The target is a lipocalin-like domain-containing protein from Flavobacterium.

Target sequence: MMKKIIPIIFILLAFTSCSDDDDNTNPLIGSWKLVKTRNFVYGAADYPNKETFTDYSDKNIVYTFDGKSNLTISIDGEKEEHEYEYKLDYLSGGPSSGEPKTQLVLIDNSKWTYGISDKGEMILGKSYVDGSDLYFVRQ

Starting binder sequence: SFNEALQAWVRVNRIANRKLKKAYPDFKKFSAEDLKNAPKIELKGGSADEKIKELNKKFGEAYGKEKPDPEEFLQIVGNFHAVVMEAQEASQ

Every structure and outcome here was computed, and none was measured.

The first step, R11L/Q88Y, was predicted to impair binding greatly. On binder helix 1, R11 had lain against target F40, P48 and Y128, hydrogen-bonded to the P48 backbone and formed a salt bridge with D130. Leucine kept only the Y128 contact. On helix 4, Y88 met target P100 as glutamine had, so losing the arginine was the likelier cause.

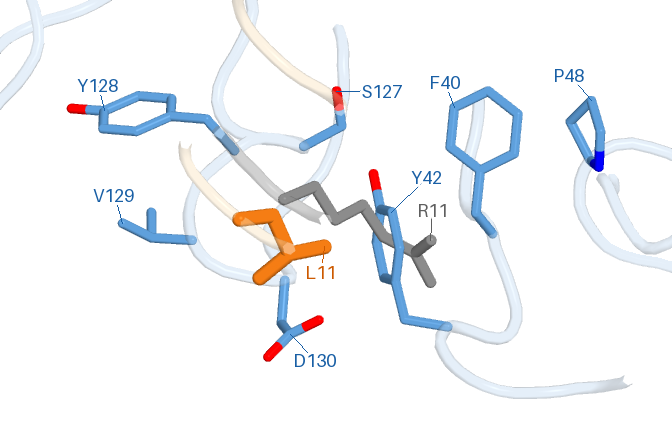
Binder mutation R11L, with the old side chain in gray, the new in orange, and target residues including F40, P48, Y128 and D130 in blue. Only one of the repeated predictions is pictured each time, with dashes for its possible hydrogen bonds; the text goes by what most predictions agree on, which may be fewer bonds.

N3Q/A32N gave a poorer predicted binder than the start. N3 on helix 1 had hydrogen-bonded to target T102 and the Y114 backbone, whereas the longer glutamine only grazed them. On helix 2, N32 gained contact with target S97 and G98, apparently too little to compensate.

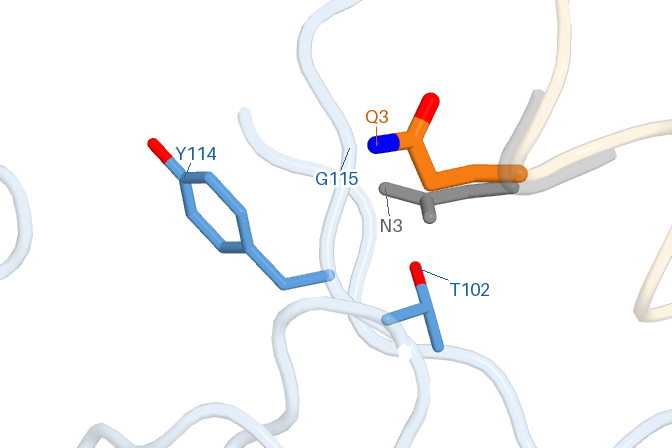
N3Q beside target T102, Y114 and G115.

K19H/L35E was predicted to be deleterious. Binder position 19 had no lasting target contact with either side chain, and position 35 on helix 2 lost only a faint one with target S97. Binder Q7 lost hydrogen bonds to target K126, Y128 and D133, suggesting an indirect effect that the local contacts did not explain.

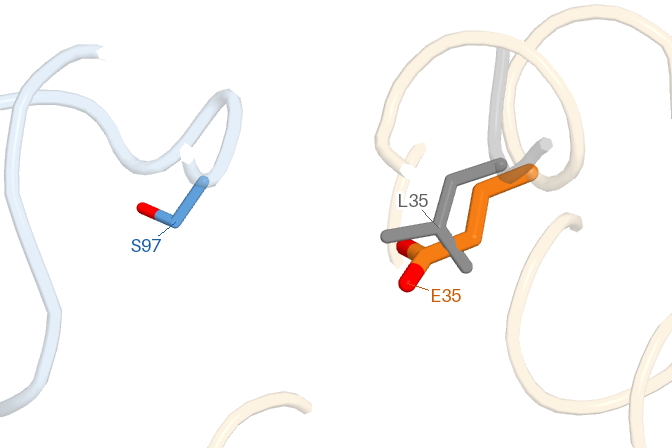
L35E with target S97.

With V10A/V84T, the design became a far poorer predicted binder. Alanine on helix 1 scarcely reached target Y128, where valine had rested, and the more polar threonine on helix 4 loosened contact with target P100. Binder L6 also lost target L91. Weaker hydrophobic packing at either site could have been responsible.

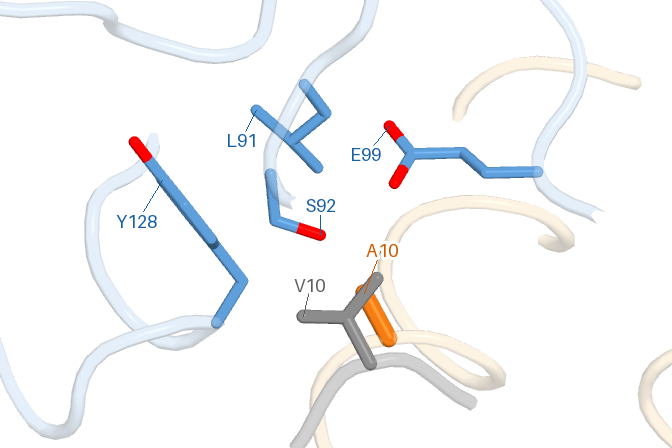
V10A among target L91, S92, E99 and Y128.

N3L/R14D, both on helix 1, was predicted to impair binding. Leucine traded the N3 hydrogen bonds for contact with target T113. R14 had bonded to the target's Y128 backbone and paired with D130, while aspartate made no stable contact, plausibly because it is short and shares the charge of D130.

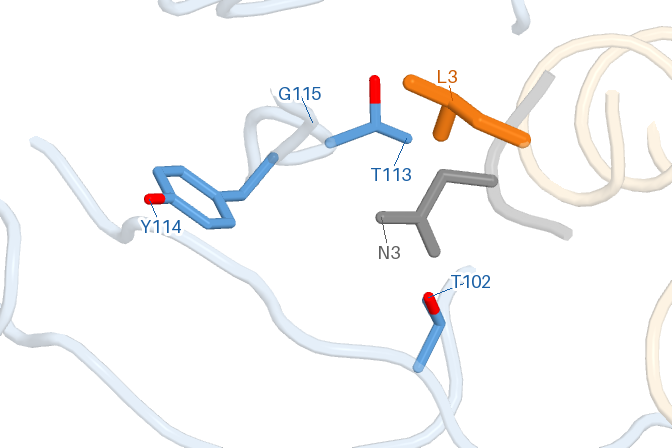
N3L near target T102, T113 and Y114.

I15R/G60V was predicted to be neutral. On helix 1, R15 kept the contact with target Y47, added a hydrogen bond to it and formed a salt bridge with D130. Binder R11 lost its own bridge to that aspartate, so the gain may have been merely an exchange. V60 on helix 3 only skimmed the target.

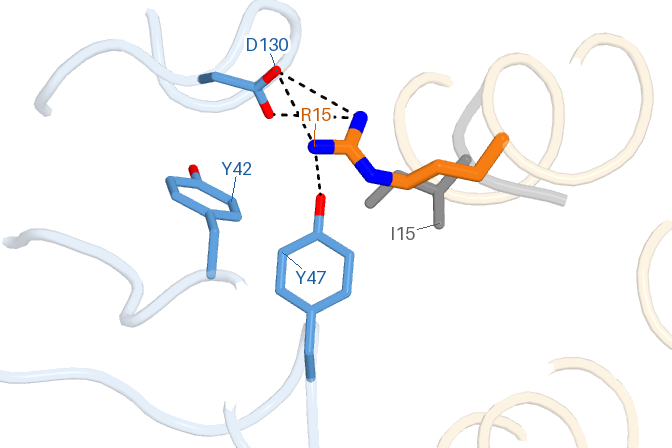
I15R with target Y42, Y47 and D130.

R11Y/F59W left predicted binding about the same, and the start remained the best design so far. Y11 nestled against target Y42, Y47 and Y128 and hydrogen-bonded to D130, perhaps replacing arginine more fully than leucine had. On helix 3, W59 engaged target Y47 as binder Y63 released it, and binder R14 lost its salt bridge.

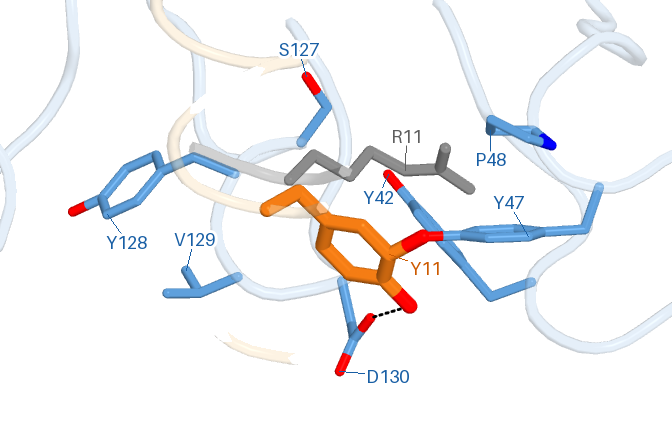
R11Y among target Y42, Y47, P48, Y128 and D130.

The step W9F/I52V was predicted to improve binding, and both mutations were carried forward. On helix 1, phenylalanine made less contact with target S97 and E99 than tryptophan had, while neighbouring binder V10 gained contact with that glutamate. The smaller ring may have let the target loop settle, although I52V, away from the interface on helix 3, could also have contributed.

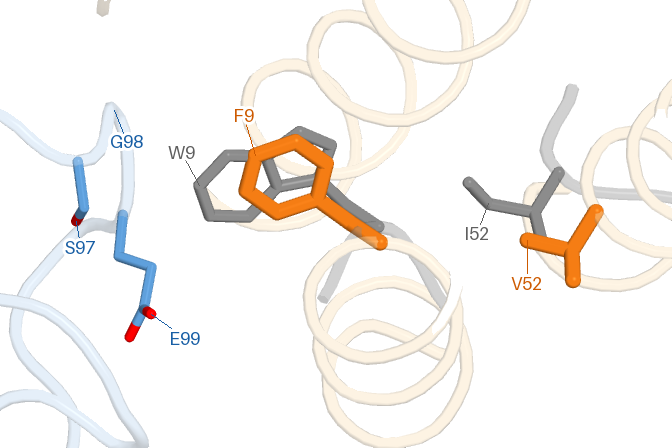
W9F/I52V, shown with target S97, G98 and E99.

Against this new best design so far, V10N/H81F was predicted to be strongly deleterious. Binder V10 had sat among target L91, E99 and Y128. Asparagine kept only L91 of these and hydrogen-bonded to S92, probably a poor trade in a partly hydrophobic site. On helix 4, F81 touched target G98 and E99 but could not make histidine's hydrogen bond to the G98 backbone.

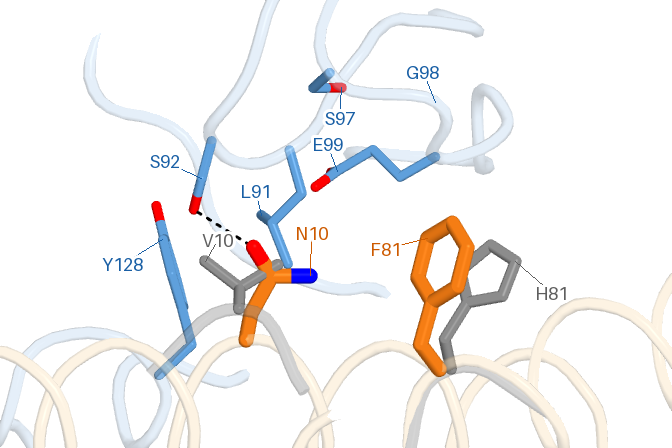
V10N/H81F near target L91, S92, G98, E99 and Y128.

E4Q/K53R made no clear difference to predicted binding. In the best design so far, E4 on helix 1 formed a salt bridge with target R38 but lay near the negative E51. Glutamine removed both attraction and repulsion, which may have cancelled, and hydrogen-bonded to target Y135. Position 53 on helix 3 stayed peripheral.

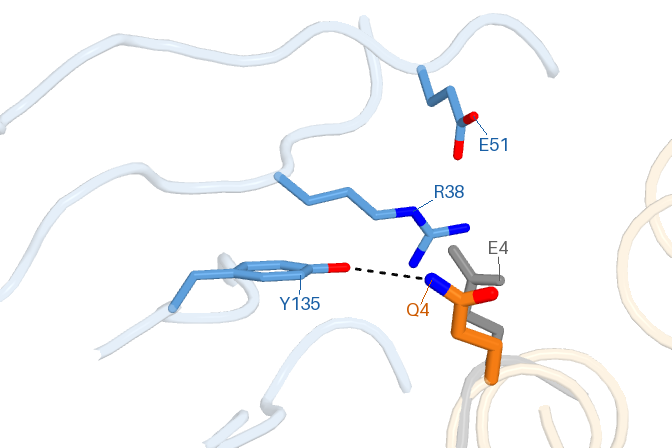
E4Q beside target R38, E51 and Y135.

V10A/R14A yielded a much poorer predicted binder. A10 retained target L91 but lost E99 and Y128, and A14 gave up arginine's bonds to target Y128 and D130. Binder R18 picked up a salt bridge to that aspartate, seemingly no substitute for the two trimmed side chains.

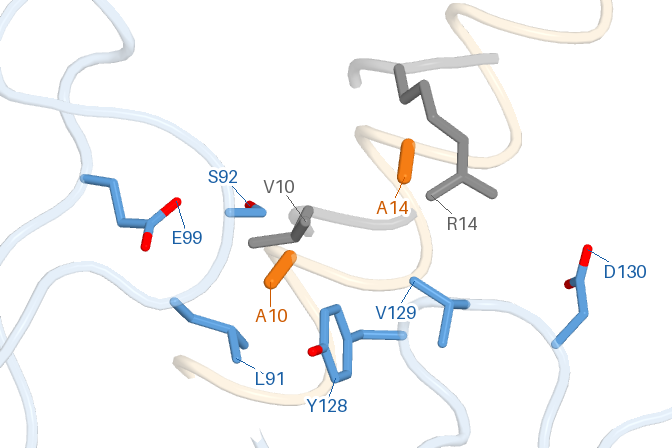
V10A/R14A with target L91, E99, Y128 and D130.

E4D/A32L was predicted to impair binding. The shorter D4 preserved the salt bridge with target R38 but no longer lay along its side chain, while L32 on helix 2 pressed against target G98. Either the lost packing or the added bulk might have been the cost.

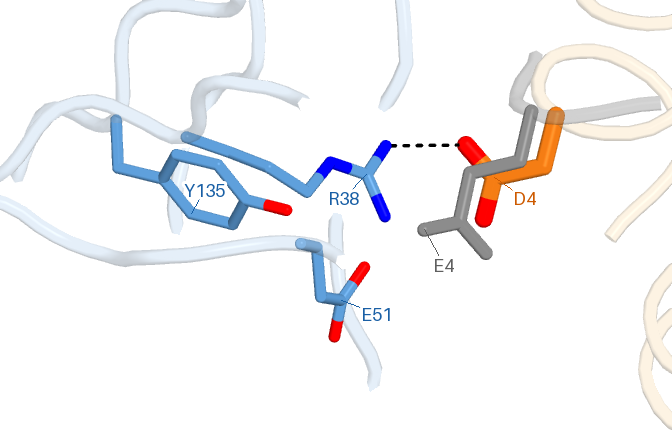
E4D near target R38, E51 and Y135.

The pair E4S/K67N was predicted to be neutral. Serine replaced the salt bridge to target R38 with a hydrogen bond, and binder loop position 67 stayed clear of the interface. As with glutamine, this suggested that binder position 4 needed no negative charge.

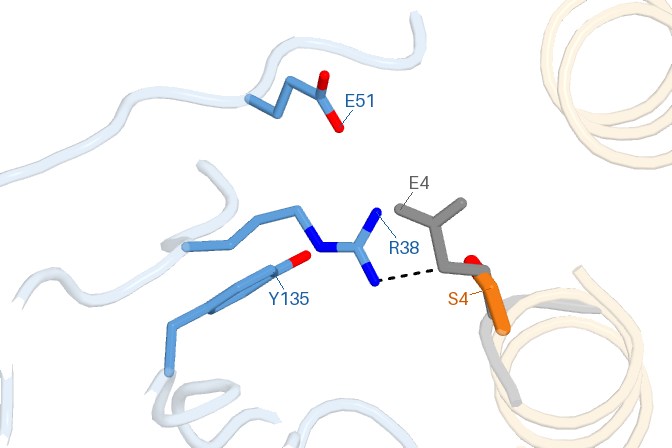
E4S with target R38, E51 and Y135.

F9T/V10R was predicted to impair binding severely. The binder could not be placed reliably on the target, leaving no new contacts to interpret. A long, charged arginine may not have fitted valine's place among target L91, E99 and Y128, though the binder also lost its F9 ring.

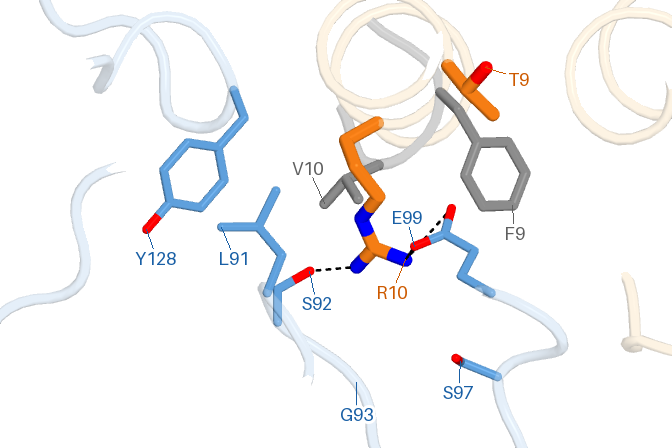
F9T/V10R, shown with target L91, S97, E99 and Y128.

E4D/V10F was a far poorer predicted binder than the best design so far. D4 again kept only its salt bridge to target R38. F10 contacted target L91, S92 and E99 but lost Y128, suggesting that shape mattered here as well as hydrophobicity.

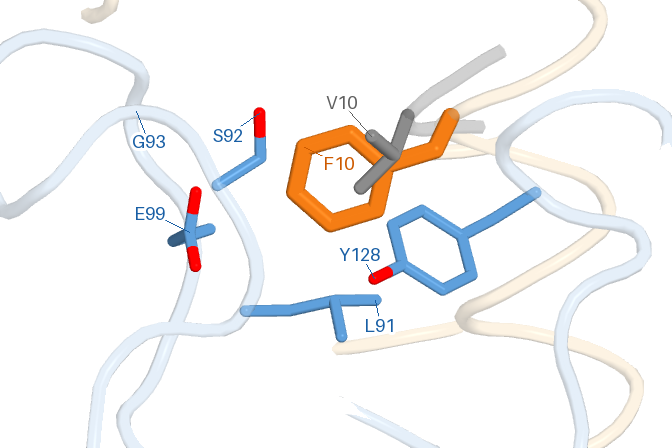
V10F among target L91, S92, E99 and Y128.

N13R/L35F was predicted to be beneficial, and both mutations were kept. N13 on helix 1 had hardly reached target S97, whereas arginine hydrogen-bonded to its backbone and lay against E99, forming a salt bridge. Binder F9 gained contact with target G98. F35 on helix 2 only brushed that loop, so R13 seemed the likelier contributor, though it was not tested alone.

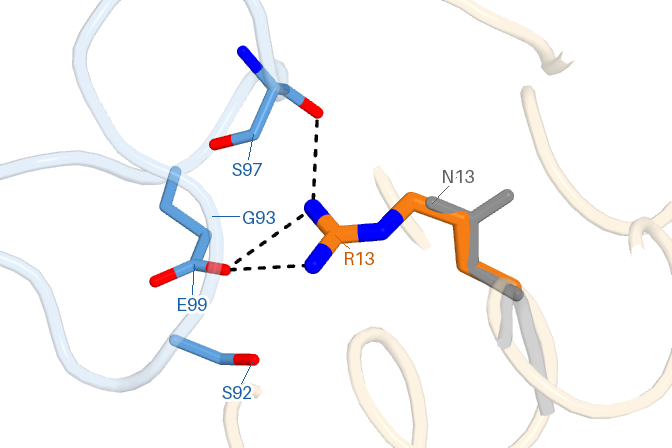
N13R beside target S92, G93, S97 and E99.

The best design overall carried W9F/N13R/L35F/I52V and was a better predicted binder than the start, with a confidently modelled interface.

Final binder sequence: SFNEALQAFVRVRRIANRKLKKAYPDFKKFSAEDFKNAPKIELKGGSADEKVKELNKKFGEAYGKEKPDPEEFLQIVGNFHAVVMEAQEASQ

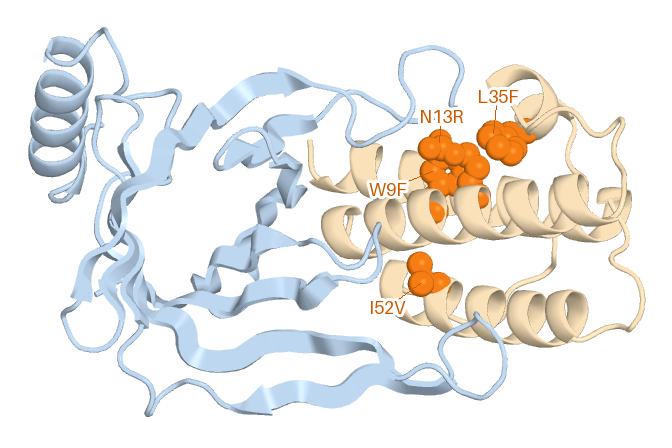
The whole final complex, with the target in pale blue, the binder in pale orange and side chains that differ from the start as orange spheres.

The predictions favored an interface carried by binder helix 1, with a compact hydrophobic valine at position 10 against target L91, E99 and Y128. They favored arginines at 11 and 14 for target Y128 and D130, and at 13 for target S97 and E99. Phenylalanine appeared to suit position 9, while tyrosine at 11 and glutamine or serine at 4 were tolerated. Binder N3 and Q7 supplied hydrogen bonds, F2 and L6 added hydrophobic contact, and on helix 4, H81 bonded to target G98 while binder V84, M85 and Q88 covered target P100. Of these, F2, L6, Q7 and M85 were never varied.

Because mutations came in pairs, each preference is an inference. The clearest warning was against smaller, polar, charged or bulkier replacements for binder V10, all of which accompanied large predicted losses. The predictions also argued against leucine at 11, short or acidic side chains at 14, and giving up the hydrogen bonds of N3.